The target is PqqD, a bacterial peptide chaperone in pyrroloquinoline quinone biosynthesis. The site spans helices, strands and loops, mixing charged side chains with hydrophobic ones and exposed backbone.

Target sequence: MEISPVPNDGAAADPAATPRPTPPAVPPSGHPALSRHVRMRFDRTRERYVLLGPESVIVLNPTGADILGLCDGQRTVSDVAAELQGRYDRVVDDEVATFLARLVANRCVEIDDGP

The binder is an antibody Fv, starting as: VH: QVQLVQSGAEVKKPGSSVKVSCKASGYTISDHALHWVRQAPGQGLEWIGYINLKLDITEYNQKFKDKATITADESTNTAYMELSSLRSEDTAVYYCARLDRKGSYWGQGTLVTVSS VL: DIQMTQSPSTLSASVGDRVTITCSASSSVNNFHWYQQKPGKAPKLLIYTASNLQSGVPARFSGSGSGTEFTLTISSLQPDDFATYYCHQLYLFPYTFGQGTKVEVK

Binder residues are marked HC (heavy chain) or LC (light chain), and unmarked residues are the target's. Numbering is sequential along each chain, not by an antibody scheme. All structures and binding outcomes here are predicted, and none is measured.

Initially, CDR-H2 lies against L34, the R39 to R41 strand, G69 and D72. CDR-H3 reaches H31, Q74 and the target's C-terminal end, while the light chain meets D72, Q74, R75 and D79. Each mutant is built on and compared with the current lead, at first the starting design.

## Mutant 1

Problem: What does HC D56E/LC F93W do to predicted affinity?

Solution: Predicted affinity is lower, and neither mutation is kept. HC E56 rests against R41 as the aspartate does, adding a salt bridge to it and a hydrogen bond to the F42 backbone. LC W93 grazes G69 instead of R75, and HC K54 stops packing against R39. New polar contacts do not guarantee improvement, though neither mutation can be blamed alone.

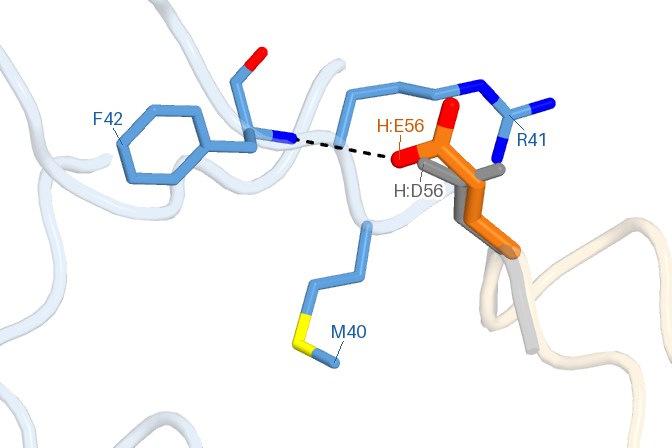
HC D56E beside R41 and F42, with the old side chain gray, the new one orange and target residues blue. Throughout, dashed lines are the polar contacts of just the one model drawn; the description keeps to bonds found in a majority of the models.

## Mutant 2

Problem: How does HC D56G/HC L99D fare?

Solution: Predicted affinity is about unchanged, so the current lead stays. HC G56 gives up packing against R41, and HC D99 in CDR-H3 loses the leucine's backbone hydrogen bond to Q74. HC R101 picks up packing and a backbone hydrogen bond with Q74, which may offset these and other losses.

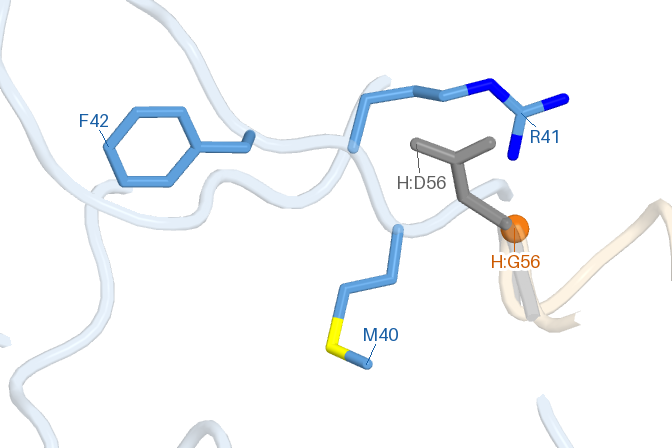
HC D56G near target M40, R41 and F42.

## Mutant 3

Problem: What follows from HC L55K in CDR-H2?

Solution: The mutant has lower predicted affinity and is dropped. Leucine lies against L34, G69 and D72, while lysine lies against L34, L68 and G69 and hydrogen-bonds to the backbone of L68, G69 and C71. However, HC Y50 and LC Y95 lose their bonds to D72. The new bonds may not repay those losses and the cost of partly burying a charge.

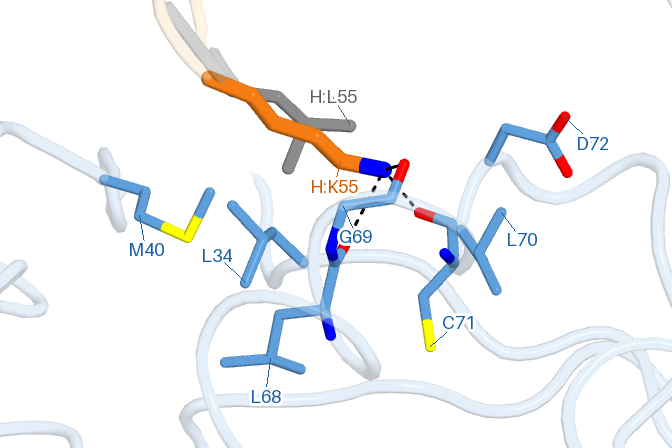
HC L55K among target L34, L68, G69 and D72.

## Mutant 4

Problem: What is the effect of HC K54W, also in CDR-H2?

Solution: Predicted affinity is far lower, and lysine stays. It packs against L34 and R39, hydrogen-bonds to the S35 backbone and pairs backbone to backbone with M40. The mutant cannot be placed reliably on the target, so a poor fit of the bulky ring is only a guess.

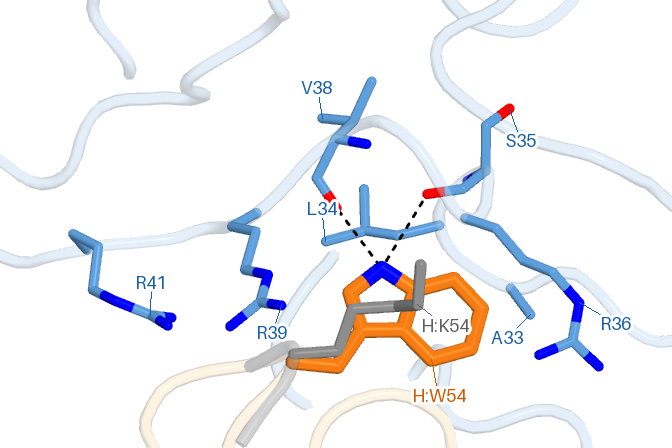
HC K54W with target L34, S35 and R39.

## Mutant 5

Problem: How does HC D56Q compare with the current lead?

Solution: It is discarded, with far lower predicted affinity. Glutamine still lies against R41, but the binder shifts and HC K54 loses its packing with R39. Lost charge alone seems an incomplete explanation, since the mutant carrying glycine here holds level. A longer side chain may fit poorly, consistent with the glutamate mutant.

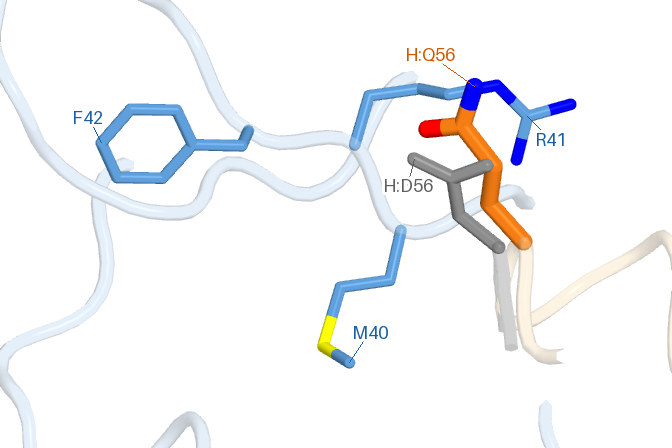
HC D56Q beside target M40, R41 and F42.

## Mutant 6

Problem: What happens with HC L55K/LC N30S?

Solution: The pair gives far lower predicted affinity and is set aside. HC K55 again bonds to target backbone while HC Y50 and LC Y95 let go of D72. In CDR-L1, LC S30 keeps the asparagine's hydrogen bond to D79 but not its packing. The drop exceeds that for HC L55K alone, suggesting that serine adds a cost here.

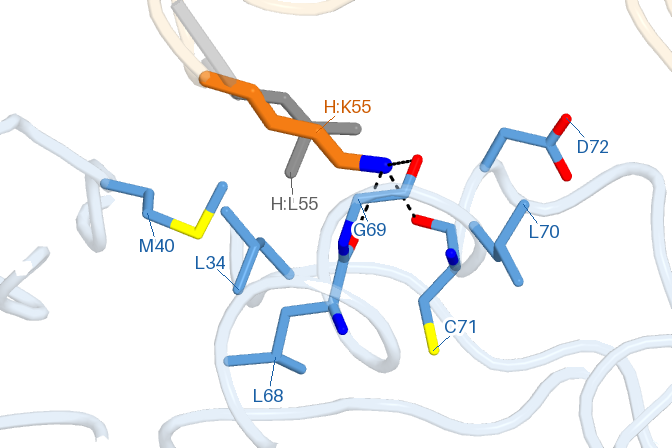
HC L55K near target L34, M40, L68 and C71.

## Mutant 7

Problem: Where does HC L55V/LC S51K leave predicted affinity?

Solution: It is higher, and this mutant becomes the current lead. HC V55 keeps L34 and G69 as neighbours and trades D72 for M40, a plausible match for a compact hydrophobic side chain. HC K54 gains backbone-mediated hydrogen bonds with R36 and R41, although HC Y50 loses D72. LC position 51, in CDR-L2, makes no lasting contact before or after. The contacts point toward valine, but no mutant separates the two mutations.

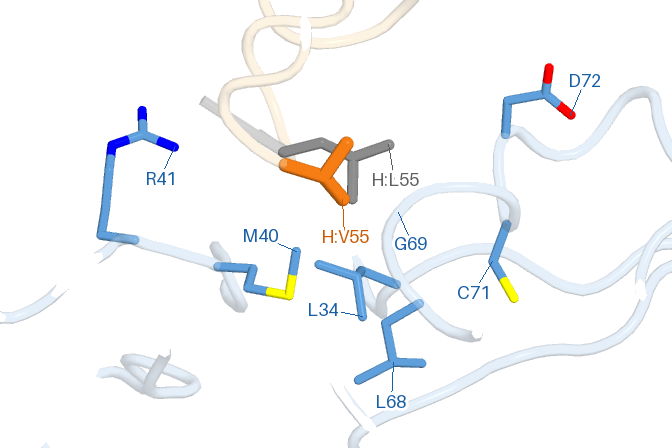
HC L55V among target L34, M40 and G69.

## Mutant 8

Problem: What does HC K54S do?

Solution: Serine gives lower predicted affinity and is not kept. Its backbone still bonds to M40 and R41, but the lysine's packing against L34 and bonds to the S35 and R36 backbone disappear. Lysine probably suits this spot because its slender chain passes L34 and delivers an amine to the loop.

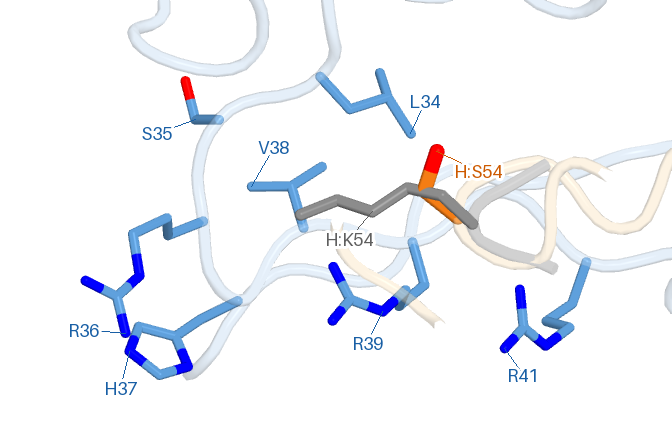
HC K54S with target L34, S35 and R36.

## Mutant 9

Problem: How does HC D100E in CDR-H3 fare?

Solution: Predicted affinity is higher, and the mutation joins the current lead. Aspartate only brushes Q74, whereas glutamate packs against it. The extra methylene apparently supplies reach while preserving charge, outweighing the loss of packing between HC R101 and P115.

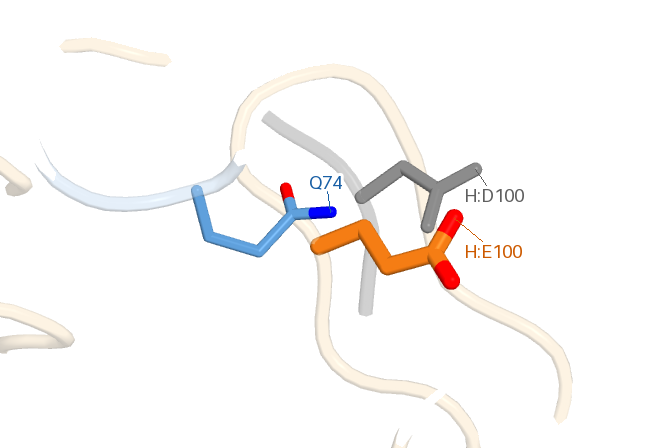
HC D100E beside target Q74.

## Mutant 10

Problem: What is the result of LC L92V in CDR-L3?

Solution: With valine, predicted affinity is lower, so leucine stays. Leucine rests on the helix residues A82 and E83, while valine makes no stable contact, probably because it is too short. Neighbouring LC Y91 and LC F93 also lose their packing with A82 and L70, respectively.

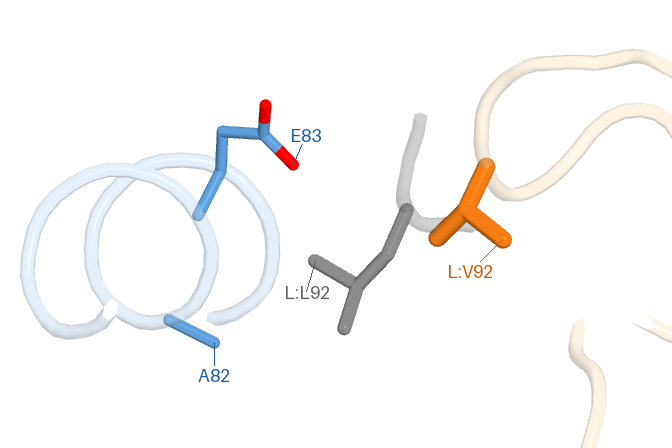
LC L92V near target A82 and E83.

## Mutant 11

Problem: What comes of HC E100W/LC N31Y?

Solution: Predicted affinity is far lower, and both are dropped. HC W100 only skims Q74, where glutamate packs. LC Y31 exchanges the asparagine's hydrogen bond to the Q74 backbone for one to target H31, and CDR-L3 loses packing with A82 and L70. Large rings may fit badly around Q74, but their separate effects are unknown.

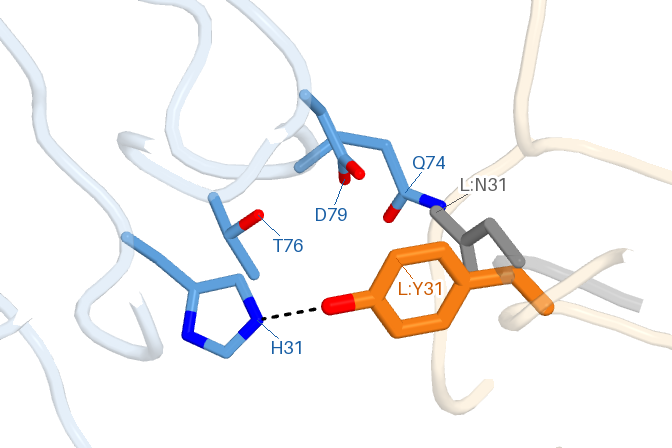
LC N31Y with target H31 and Q74.

## Mutant 12

Problem: How does HC H32Y/LC F93Y compare?

Solution: The current lead stays, as the mutant's predicted affinity is far lower. LC F93 packs against L70, R75 and E83, and its backbone bonds to E83. Tyrosine merely grazes R75, perhaps because its hydroxyl is hard to accommodate near L70. HC position 32, in CDR-H1, has no persistent contact either way, though an indirect effect remains possible.

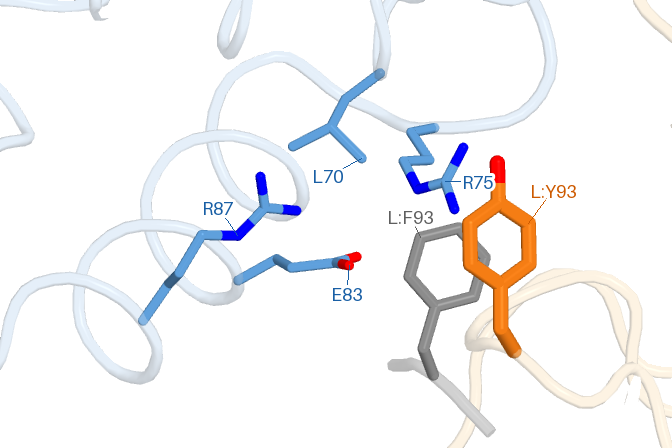
LC F93Y among target L70, R75 and E83.

## Mutant 13

Problem: What happens with HC L53E/LC F93Y?

Solution: Predicted affinity is lower, and neither is carried forward. HC E53 in CDR-H2 retains the leucine's backbone hydrogen bond to R41, but HC K54 and HC E74 lose their links to that arginine. LC Y93 again forfeits the phenylalanine's packing, only brushing E83. Tyrosine is the common suspect, although it is not tested alone.

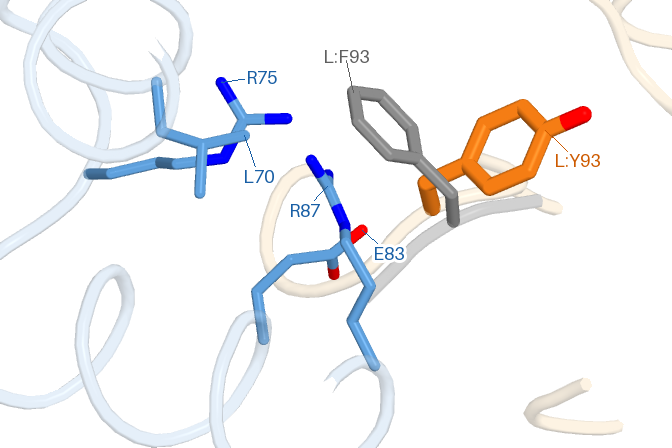
LC F93Y near target L70, E83 and R87.

## Mutant 14

Problem: What is the effect of HC R101F in CDR-H3?

Solution: Lower predicted affinity leaves arginine in place. Phenylalanine packs against H31, Q74, D112 and G114, but lacks the arginine's hydrogen bonds to H31 and the P115 backbone. This polar patch seems to favor a charged hydrogen-bond donor over broader packing.

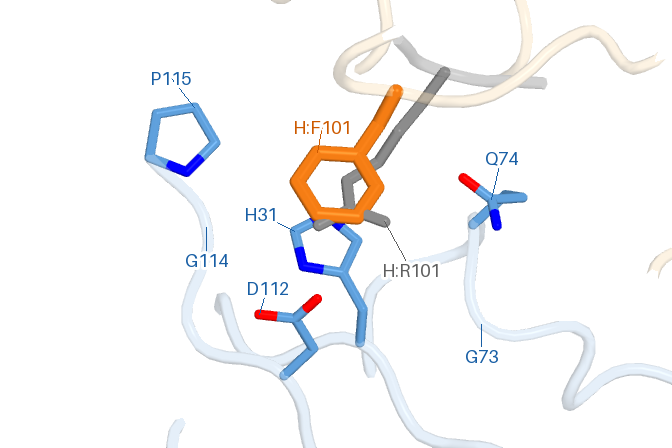
HC R101F with target H31, Q74, D112 and P115.

## Mutant 15

Problem: What does HC E100Q do?

Solution: Predicted affinity comes out lower, and glutamate is retained. Both side chains pack against Q74, while elsewhere LC Y91 loses A82 and HC R101 regains P115. These contacts do not clearly explain the result, but the similar shapes suggest that negative charge matters.

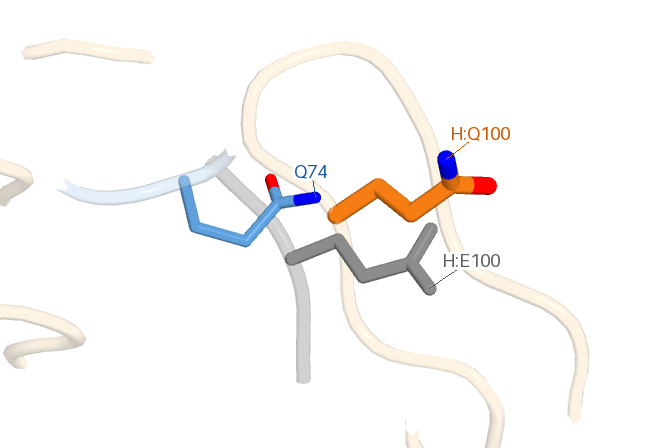
HC E100Q beside target Q74.

## Mutant 16

Problem: How does LC L92F fare?

Solution: This mutant is lower in predicted affinity and is dropped. Like leucine, phenylalanine lies against A82 and E83, yet LC Y91 loses A82, LC F93 loses L70 and HC Y50 loses its bond to R75. Valine brings the same losses, so leucine's shape may help seat the whole loop.

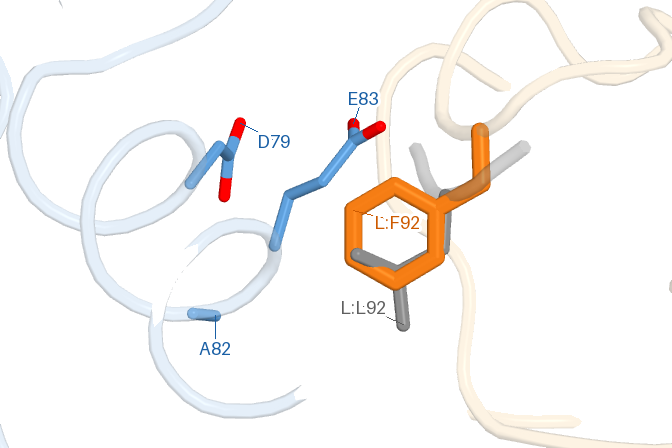
LC L92F near target D79, A82 and E83.

## Mutant 17

Problem: What follows from LC Y91S in CDR-L3?

Solution: Predicted affinity is higher, making this the current lead. Tyrosine packs against D79 and A82, whereas serine hydrogen-bonds to D79 and, through its backbone, to R75. HC Y50 loses its bond to R75, but LC Y48, LC T49 and LC N52 now pack against P115. The small polar side chain may let the light chain settle more favorably.

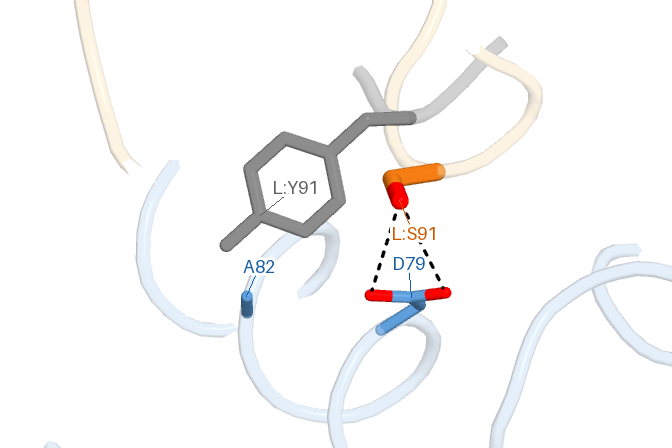
LC Y91S beside target D79 and A82.

## What the predictions favor

The best design is mutant 17, carrying HC L55V/HC D100E/LC S51K/LC Y91S, with far higher predicted affinity than the start.

Its sequence: VH: QVQLVQSGAEVKKPGSSVKVSCKASGYTISDHALHWVRQAPGQGLEWIGYINLKVDITEYNQKFKDKATITADESTNTAYMELSSLRSEDTAVYYCARLERKGSYWGQGTLVTVSS VL: DIQMTQSPSTLSASVGDRVTITCSASSSVNNFHWYQQKPGKAPKLLIYTAKNLQSGVPARFSGSGSGTEFTLTISSLQPDDFATYYCHQLSLFPYTFGQGTKVEVK

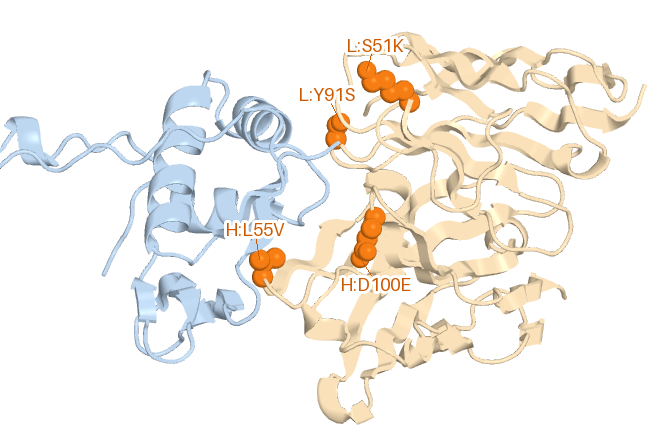
The whole final complex, with the target pale blue, the binder pale orange and side chains that differ from the start as orange spheres.

In CDR-H2, the predictions favor lysine at HC 54, reaching the S35 and R36 backbone, and a compact hydrophobic residue at HC 55 against L34 and M40, though valine is tested only alongside LC S51K. In CDR-H3, they favor glutamate at HC 100 against Q74 and arginine at HC 101 among H31, D112 and P115.

On the light chain, they favor a small hydrogen-bonding residue at LC 91 facing D79, leucine at LC 92 on A82 and E83, and probably phenylalanine at LC 93 against L70 and R75. LC N30, LC N31 and LC Y95 supply supporting hydrogen bonds to D79, Q74, D72 and R75.

The predictions argue against replacing HC K54, HC R101 or LC L92, putting lysine at HC 55, lengthening HC 56 or neutralizing HC 100. Less certainly, they disfavor large rings around Q74 and tyrosine at LC 93. Extra contacts at a mutated position often come with losses elsewhere, so each mutation needs judging across the whole interface.